# Mutations at the interface between a nanobody and the archaeal protein CMA63_03650

## Target and starting design

The target is UPF0235 protein CMA63_03650, an archaeal protein; the sequence used may be one domain of it.

Target sequence: MTCRIAPICRLINGQVVWLNVALASCIQSTLDGAVLIDVEVLPGSKRQGIIGFNQWRGKLTVAVRAEARNGMANQAVVHVMATSLSLSTSKMHVVSGAKSRIKKVRIEGVHSDHLIEKITTLVEG

The binder is a nanobody of 113 residues. Both chains are numbered sequentially from their first residue, so antibody numbering schemes do not apply.

Starting design: QVQLQESGGGLVQAGGSLRLSCAASGNPELLNVMGWYRQAPGKEREFVAAINRNGYAGYADSVKGRFTISRDNAKNTVYLQMNSLKPEDTAVYYCASGGGTYWGQGTQVTVSS

Computed backbone of the complex, before any changes:
Amino acid sequence: MTCRIAPICRLINGQVVWLNVALASCIQSTLDGAVLIDVEVLPGSKRQGIIGFNQWRGKLTVAVRAEARNGMANQAVVHVMATSLSLSTSKMHVVSGAKSRIKKVRIEGVHSDHLIEKITTLVEG
Amino acid sequence: QVQLQESGGGLVQAGGSLRLSCAASGNPELLNVMGWYRQAPGKEREFVAAINRNGYAGYADSVKGRFTISRDNAKNTVYLQMNSLKPEDTAVYYCASGGGTYWGQGTQVTVSS
Repeated sequence: MTCRIAPICRLINGQVVWLNVALASCIQSTLDGAVLIDVEVLPGSKRQGIIGFNQWRGKLTVAVRAEARNGMANQAVVHVMATSLSLSTSKMHVVSGAKSRIKKVRIEGVHSDHLIEKITTLVEG
Repeated sequence: QVQLQESGGGLVQAGGSLRLSCAASGNPELLNVMGWYRQAPGKEREFVAAINRNGYAGYADSVKGRFTISRDNAKNTVYLQMNSLKPEDTAVYYCASGGGTYWGQGTQVTVSS
């Protein structure tokens, strides 16, 4: 039984709150109502998805099959994140780090609190 | 490595207020989330509040609305403003980072009637 669903997680409620606070560090609201997410991309992966969170660096780990050196990772990151979060790719754009594994992704039309909750579930899961 | 030093504990009457401080030093990459736990005599250490480098905060239900966590990133210092204190808040308060990977030495808060 994983901690994210078990009664043990309710008994240690503070650990869940701490994880939510940690995950929120990769998410920033913008003045115009969008959200920025800090990600670290693992390119050339056999597995695609939101696969983890580095609480120390405050970065979401996103694995993609695309190879980093041909520049296709940006489109792949957007597709993987949109699929994982059940959001439209048209509302997601890489806005920083186009040629870097460390990227900022802009997401329109979503509240940061809802994203934190969804991502917490995916990272625990 | 991270070192955490609490201050601001003491004796206060019920209904009063107290502000705790936690000065942090060491690797800044290890200071993303900082927070407070407390331990009353004969009880397990329990979560109080946490705050990340961007100012997003979370609280235990028992302190919501009475306690406020804040931070000053320039000073690497986290504060816990405790208002409407109750005798049940009496405990040693510990500053923490990394979800309890690093701890301070603790500061005693005693709330008397």

Nothing here is measured in a laboratory: the structures are predicted, and each effect is called from how a structure-prediction model rates the interface. Whether any of these designs really binds is unknown.

The starting design sits on a mostly nonpolar patch of the target, built from a helical stretch around W18, V21, A22 and S25 and a neighbouring segment that includes Q55, W56 and R57. W18 is the centre of the patch. Binder residues V33 in CDR1, A50 in CDR2, and Y37 and F47 in the framework all pack against it. In CDR2, the side chain of N52 hydrogen-bonds to the backbone of target V21, Y56 packs on V21, A24 and I116, and R53 bonds to the backbone of R57. In CDR1, E29 forms a salt bridge with target R57, L30 packs on W56, and N32 hydrogen-bonds to S25 and to the backbone of Q55. CDR3 contributes little beyond T101, which packs on W56.

Each variant below is made from the best design so far and compared with it.

## 1. Variant E29Y + G99L + G100V

With E29Y + G99L + G100V introduced, the predicted affinity of the binder for the target holds steady. The best design so far is still the starting design.

Position 29 is in CDR1, and 99 and 100 are in CDR3. Y29 exchanges the salt bridge with target R57 for packing on W56. L99 packs on I8 and Q55 and adds a backbone hydrogen bond to Q55, while V100 reaches L11 and W18; the two glycines had offered almost nothing. The pose shifts, however, and N32 loses its bond to the backbone of Q55. The new nonpolar contacts are probably offset by the lost polar ones.

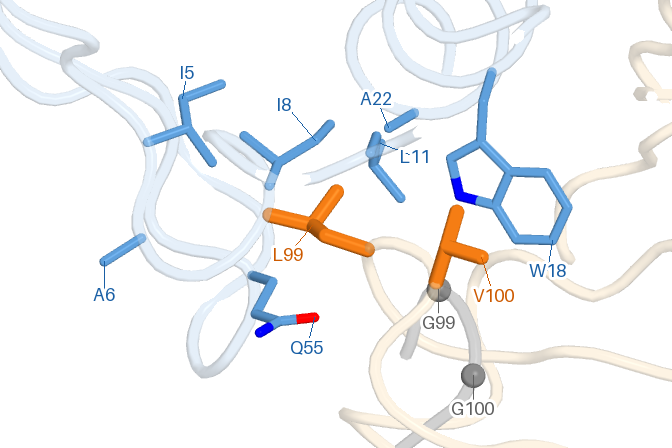
E29Y + G99L + G100V variant: close-up of G99L and G100V near target residues L11, W18 and Q55, with the old side chains in gray, the new ones in orange and the target's residues in blue. These views use one predicted model apiece and draw its polar contacts as dashes; the discussion ignores those that don't recur across predictions.

## 2. Variant E29Y + N32I + M34L

E29Y + N32I + M34L, applied to the starting design, yields a tighter predicted binder of the target. All three mutations are carried forward.

All three positions are in CDR1. Y29 replaces the salt bridge with packing on target W56 and R57. I32 gives up both hydrogen bonds of N32 and only grazes S25 and G58 of the target, while L34, like M34 before it, lies at the margin of W18. Elsewhere, binder Y56 gains a hydrogen bond to target N20. The contacts do not fully explain the gain, since two hydrogen bonds are lost for one. A less polar CDR1 may suit this nonpolar surface better, but the three mutations are not separated here.

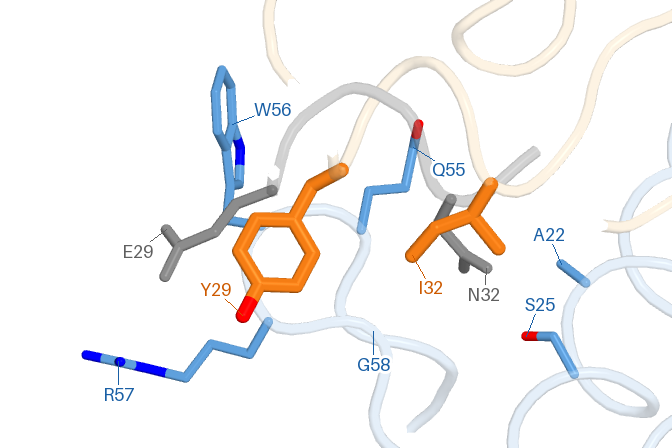
Close-up of N32I and E29Y, with target residues S25, Q55, W56, R57 and G58.

## 3. Variant N27F + Y56D + G100L

For the N27F + Y56D + G100L variant, predicted binding to the target probably deteriorates, and by a wide margin. None of the three is kept.

The model no longer places the binder with confidence, so the new contacts cannot be read. Before the change, Y56 in CDR2 hydrogen-bonds to target N20 and packs on N20, V21 and A24, whereas N27 in CDR1 and G100 in CDR3 make only marginal contact with W56 and W18. Y56D therefore touches the most. Aspartate is small and charged and cannot replace an aromatic ring against V21 and A24, a likely part of the loss, though the share of each mutation is unknown.

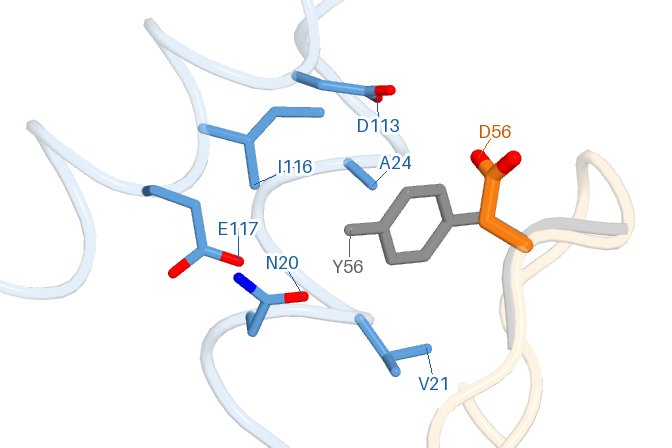
Close-up of Y56D, with the variant laid onto the earlier design's pose, near target residues N20, V21, A24 and I116.

## 4. Variant Y29E + N52A + G98L

Per the run, Y29E + N52A + G98L appears to compromise predicted binding. The best design so far is unchanged.

Y29E restores the glutamate of the starting design, but in this shifted pose E29 finds no steady partner, and the packing of Y29 on target W56 and R57 is gone. In CDR2, A52 keeps its contact with V21 but loses the hydrogen bond to that residue's backbone. In CDR3, L98 packs on L11, W18, F53 and Q55, far more than G98 touched. That added packing does not rescue the variant. One plausible cost is at position 52, because alanine has no polar side-chain group with which to replace the lost bond.

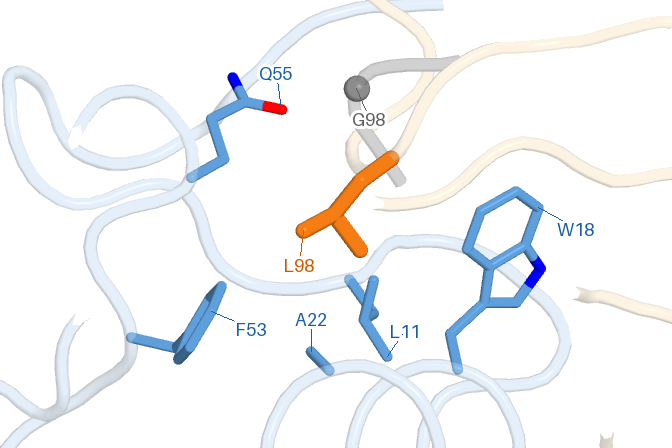
Close-up of G98L, with the old binder laid onto the new pose, near target residues L11, W18, F53 and Q55.

## 5. Variant I32L + N52E + G58D

If I32L + N52E + G58D is applied to the binder, binding is predicted to go down sharply. The mutations are dropped.

No reliable placement results, so only the earlier contacts can be discussed. N52 bonds to the backbone of target V21 and packs on V21 and S25. I32 lightly touches S25 and G58 of the target, and the binder's own G58, in CDR2, lies near V17 and V21. I32L is a mild change of shape, while the other two mutations each add a negative charge beside a largely nonpolar surface. That charge is the likelier problem, but the two acidic residues cannot be told apart.

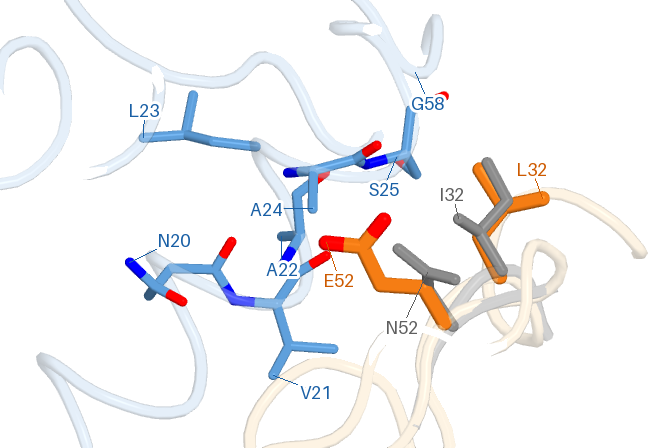
Close-up of N52E and I32L, with the variant laid onto the earlier design's pose, near target residues V21, A24, S25 and G58.

## 6. Variant Y29S + Y56L

With Y29S + Y56L introduced, the predicted affinity of the binder for the target falls steeply. Both tyrosines stay in the best design so far.

Y29 packs on target W56 and R57 at one side of the interface; Y56 bonds to N20 and packs on N20, V21 and A24 at another. The variant has no trustworthy pose, so what replaces these contacts is unknown. Serine is too small to fill the space of a tyrosine, and leucine, though nonpolar, cannot hydrogen-bond through its side chain. Losing both aromatic rings at once probably hurts, but either change might account for most of it.

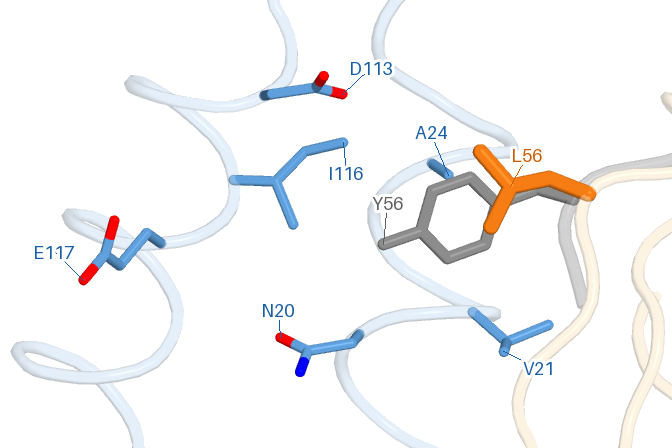
Close-up of Y56L near target residues N20, V21, A24 and I116.

## 7. Variant G99L + G100V

G99L + G100V, applied to the best design so far, yields a tighter predicted binder of the target. Both CDR3 mutations are carried forward.

L99 packs on target F53 and Q55, and its backbone hydrogen-bonds to Q55; V100 packs on W18. The glycines they replace only brushed W18 and Q55. Nearby, the backbone of G98 now bonds to W18, and T101 bonds to Q55. Leucine and valine probably help by supplying nonpolar bulk that glycine lacks.

The same pair brings no net change in the first variant, which has N32 and M34 where this one has I32 and L34. The benefit may therefore depend on the rest of the interface. Since the two variants differ only there, the comparison also favors N32I + M34L as a pair.

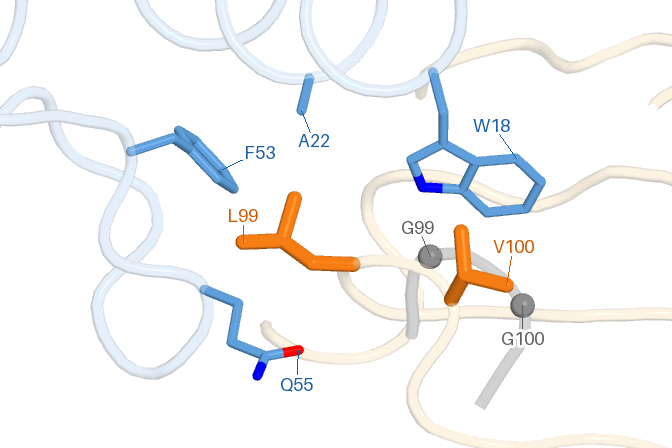
Close-up of G99L and G100V near target residues W18, F53 and Q55.

## 8. Variant L34F + N52D + Y59K

For the L34F + N52D + Y59K variant, predicted binding to the target probably deteriorates by a large amount. The best design so far stands.

The binder is not placed confidently. Of the original residues, N52 matters most by contact, with its hydrogen bond to the backbone of target V21 and its packing on V21 and S25. L34 and Y59 merely skirt W18 and V17. N52D hardly alters size but introduces a negative charge, which is likely to be unwelcome here, as N52E also suggests. The bulkier F34 and the charged K59 may contribute as well.

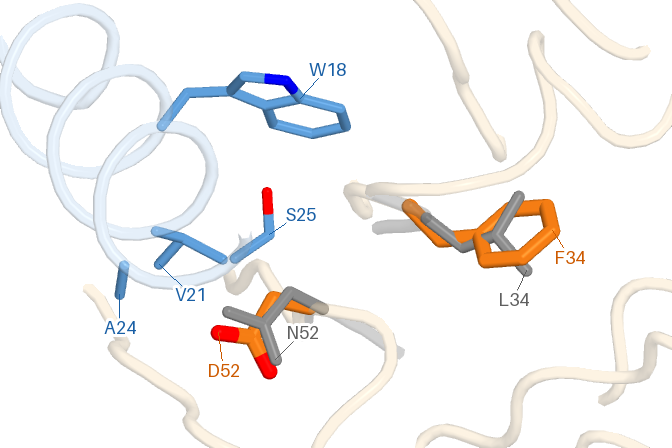
Close-up of N52D and L34F, with the variant laid onto the earlier design's pose, near target residues W18, V21 and S25.

## 9. Variant V33E + S97L + Y102F

Per the run, V33E + S97L + Y102F appears to compromise predicted binding severely. None of these mutations is retained.

V33, in CDR1, packs on W18, V21 and A22, in the middle of the target's nonpolar patch. S97 and Y102, both in CDR3, have only slight contact with W18 and W56 respectively. The new pose is too uncertain to interpret. Glutamate would place a charge where valine meets three nonpolar residues, which is the most plausible source of the loss, although S97L and Y102F are not tested separately.

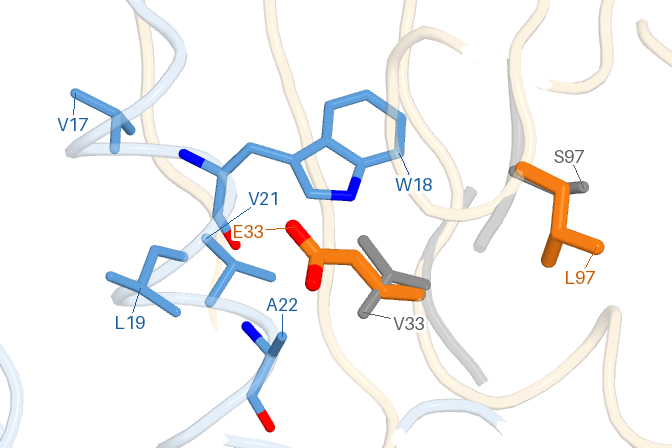
Close-up of V33E and S97L, with the variant laid onto the earlier design's pose, near target residues W18, V21 and A22.

## 10. Variant V33I + N52V

If V33I + N52V is applied to the binder, predicted binding will go down by a large margin. V33 and N52 both remain.

Here both replacements are nonpolar. I33 is only slightly larger than V33, which packs on target W18, V21 and A22. V52 is close to asparagine in size but cannot make the side-chain hydrogen bond to the backbone of V21, and this is probably a real cost. With no dependable pose, it stays open whether the extra bulk at position 33 also matters.

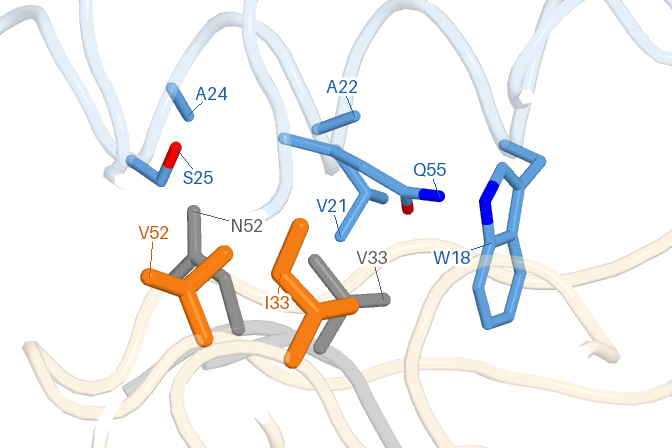
Close-up of V33I and N52V near target residues W18, V21, A22 and S25.

## 11. Variant I32N + N52A + L99G

With I32N + N52A + L99G introduced, the predicted affinity of the binder for the target falls far. The best design so far keeps I32, N52 and L99.

This pose can be read, and it shifts. N32 touches several target residues lightly but does not regain the hydrogen bonds it has in the starting design. A52 loses the bond to the backbone of V21, and G99 loses both the packing on F53 and Q55 and the backbone bond to Q55. Further away, L30 no longer packs on Q55, and Y56 and G98 lose their bonds to N20 and W18. A new bond from N54 to the backbone of A24 does not compensate. Removing the leucine side chain probably weakens the hold of CDR3, but three mutations share the result.

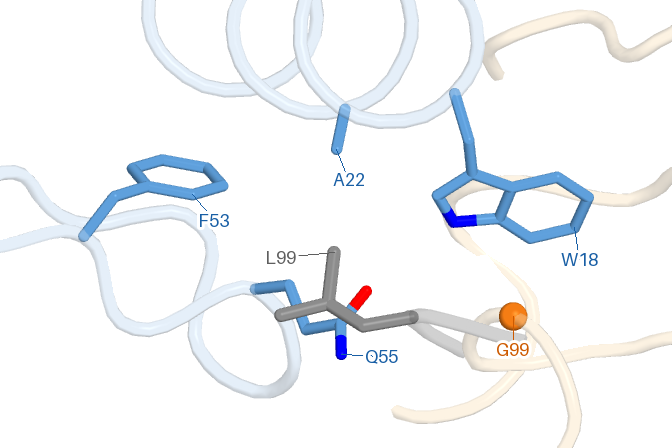
Close-up of L99G near target residues W18, F53 and Q55.

## 12. Variant I51G + Y56Q

I51G + Y56Q, applied to this binder, yields a much looser predicted binder of the target. Both mutations are discarded.

I51, in CDR2, has little contact with target V21, whereas Y56 bonds to N20 and packs on N20, V21 and A24. Glutamine can still hydrogen-bond but has no aromatic ring to cover these residues, a likely reason for part of the drop. I51G could also loosen the loop itself, and the lack of a confident pose leaves the balance unsettled.

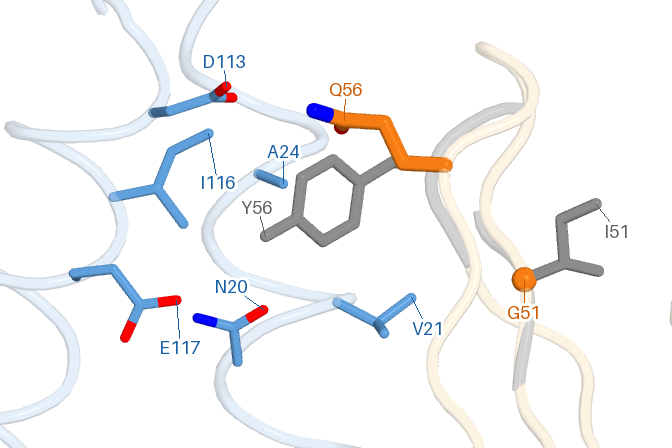
Close-up of Y56Q and I51G, with the variant laid onto the earlier design's pose, near target residues N20, V21, A24 and I116.

## 13. Variant N52A + G98N

For the N52A + G98N variant, predicted binding to the target probably deteriorates greatly. The best design so far does not change.

N52 provides the side-chain bond to the backbone of target V21, and G98 provides a backbone bond to W18. Alanine cannot make the first. Asparagine at 98 still has a backbone, but it adds a side chain where glycine has none. The pose is not confident, so whether the bond to W18 survives is unknown, and the loss cannot be divided between the two positions.

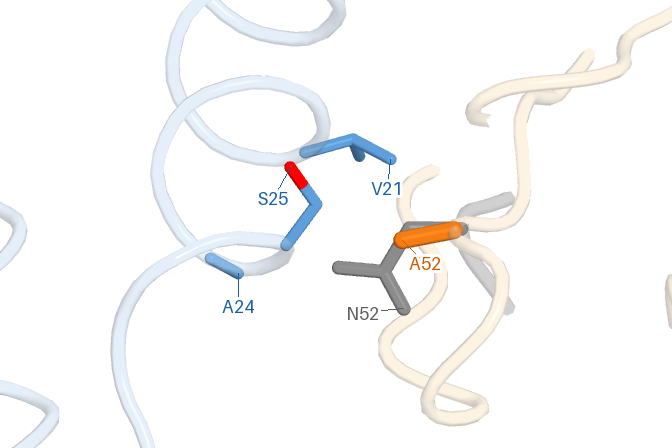
Close-up of N52A near target residues V21, A24 and S25.

## 14. Variant Y29L + Y59R + G98S

Per the run, Y29L + Y59R + G98S appears to compromise predicted binding heavily. Y29, Y59 and G98 are kept.

L29 only skims target Q55 and W56, where Y29 packs on W56 and R57. S98 loses the backbone bond to W18. R59 stays at the fringe of V17, much as Y59 does. The damage spreads: L30 no longer packs on Q55, and Y56 loses its bond to N20 and its packing there. Leucine is nonpolar but not aromatic, so the missing ring at position 29 is one probable factor among the three mutations.

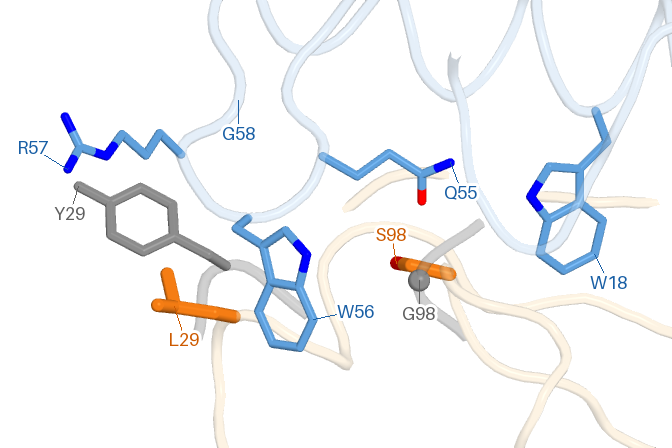
Close-up of Y29L and G98S near target residues W18, Q55, W56 and R57.

## 15. Variant G35A + V100I

If G35A + V100I is applied to the binder, predicted binding will go down markedly. G35 and V100 stay in place.

Both mutations add little bulk, yet the contacts rearrange. I100 packs on target L11 and I12 instead of W18, and Y37 and F47 in the framework also lose their packing on W18. L99 gains contact with W18, but L30 loses Q55. The added size probably disturbs a close fit around W18; whether it acts through position 35, position 100 or both is unclear.

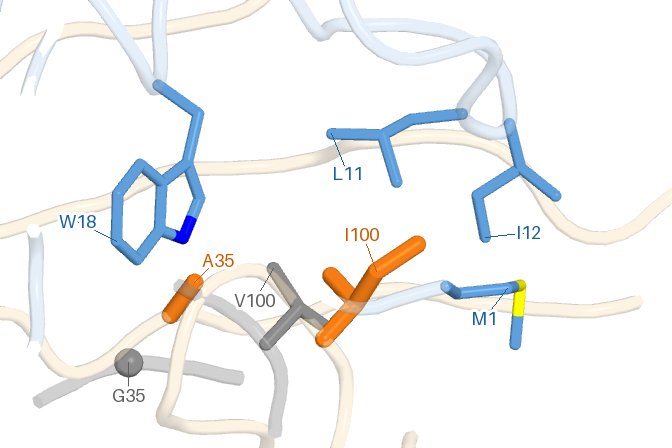
Close-up of V100I and G35A near target residues L11, I12 and W18.

## 16. Variant R53N + Y102F

With R53N + Y102F introduced, the predicted affinity of the binder for the target rises. Both mutations are carried forward.

R53, in CDR2, bonds to the backbone of target R57 in the starting design but has no steady contact in the best design so far. N53 just reaches S25. In CDR3, F102 touches W56 as lightly as Y102 did. These small differences do not explain the improvement, and neither mutation can be credited alone. Y102F also occurs in the much weaker V33E + S97L + Y102F variant, so its effect there is evidently not enough to offset the others.

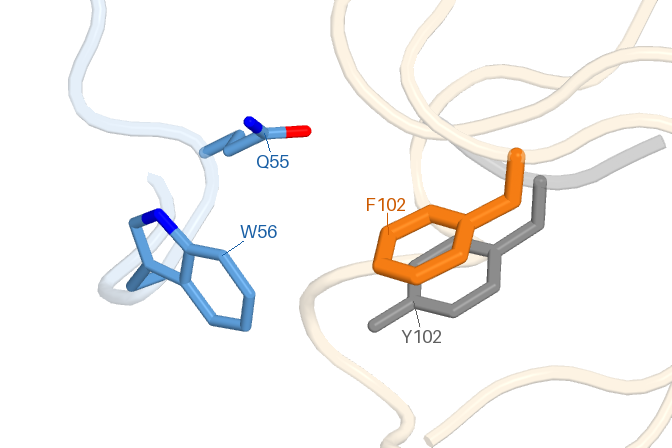
Close-up of Y102F near target residues Q55 and W56.

## 17. Variant L99R + F102L

L99R + F102L, applied to this binder, yields a far looser predicted binder of the target. The best design so far remains the R53N + Y102F variant.

R99 gains a salt bridge with target E124 and packs on W18, but the packing of L99 on F53 and Q55 and its backbone bond to Q55 disappear. L102 has no steady contact. Y56 loses its bond to N20, A96 its packing on W18, and G98 its backbone bond to W18. One new charge pair probably does not repay the loss of so many contacts, though F102L may also play a part.

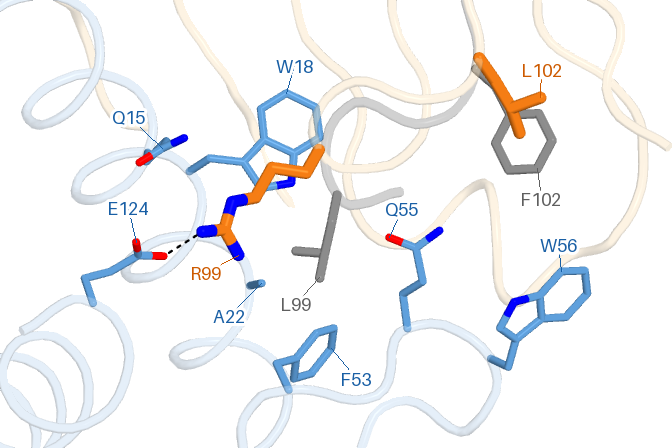
Close-up of L99R and F102L near target residues W18, F53, Q55, W56 and E124.

## Final design

The overall best is the R53N + Y102F variant, which also carries E29Y, N32I, M34L, G99L and G100V. It is predicted to bind far better than the starting design, with a confident interface.

Final design: QVQLQESGGGLVQAGGSLRLSCAASGNPYLLIVLGWYRQAPGKEREFVAAINNNGYAGYADSVKGRFTISRDNAKNTVYLQMNSLKPEDTAVYYCASGLVTFWGQGTQVTVSS

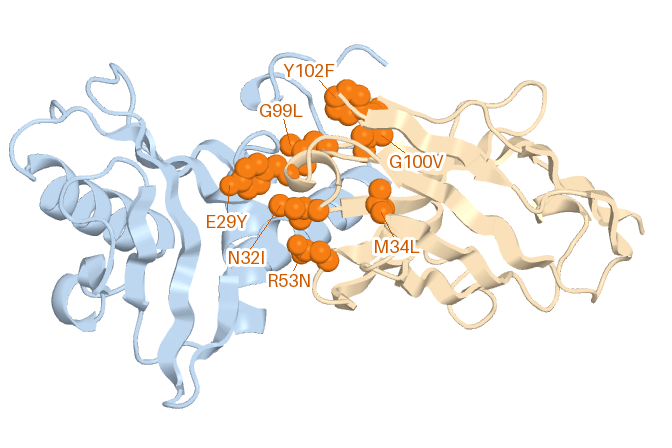
The whole final complex, with the target in pale blue, the binder in pale orange and the side chains that differ from the starting design as orange spheres.

## What this target wants from a binder

The predictions favor a compact, mostly nonpolar surface around target W18. V33, Y37, F47, A50, A96 and V100 all pack on it. At position 33, valine is favored over glutamate and isoleucine, although both were tested alongside other mutations. At position 100, valine suits the final design, and the isoleucine variant, which also carries G35A, loses contact with W18.

CDR2 seems to need a neutral, polar side chain at position 52 to bond to the backbone of V21. Alanine, valine, aspartate and glutamate all appear only in weaker variants, always with other changes. Position 56 favors tyrosine, which combines a ring over V21 and A24 with a hydrogen bond to N20; aspartate, leucine and glutamine each accompany a large loss.

In CDR1, tyrosine at position 29 is favored for packing on W56 and R57. Glutamate, serine and leucine all come with losses once the tyrosine is in place, but E29Y is never tested alone. The pair I32 + L34 is also favored, for reasons the contacts leave unclear.

In CDR3, leucine at 99 reaches F53 and Q55, while glycine and arginine there accompany large losses. Glycine at 98 is best left alone, since leucine, asparagine and serine all occur in weaker variants. N53 and F102 are favored only as a pair.

The things to avoid are charge against the nonpolar patch, extra bulk close to W18, and trading several established contacts for one new one. Because most mutations were tested in groups, these remain predicted preferences, best checked one position at a time.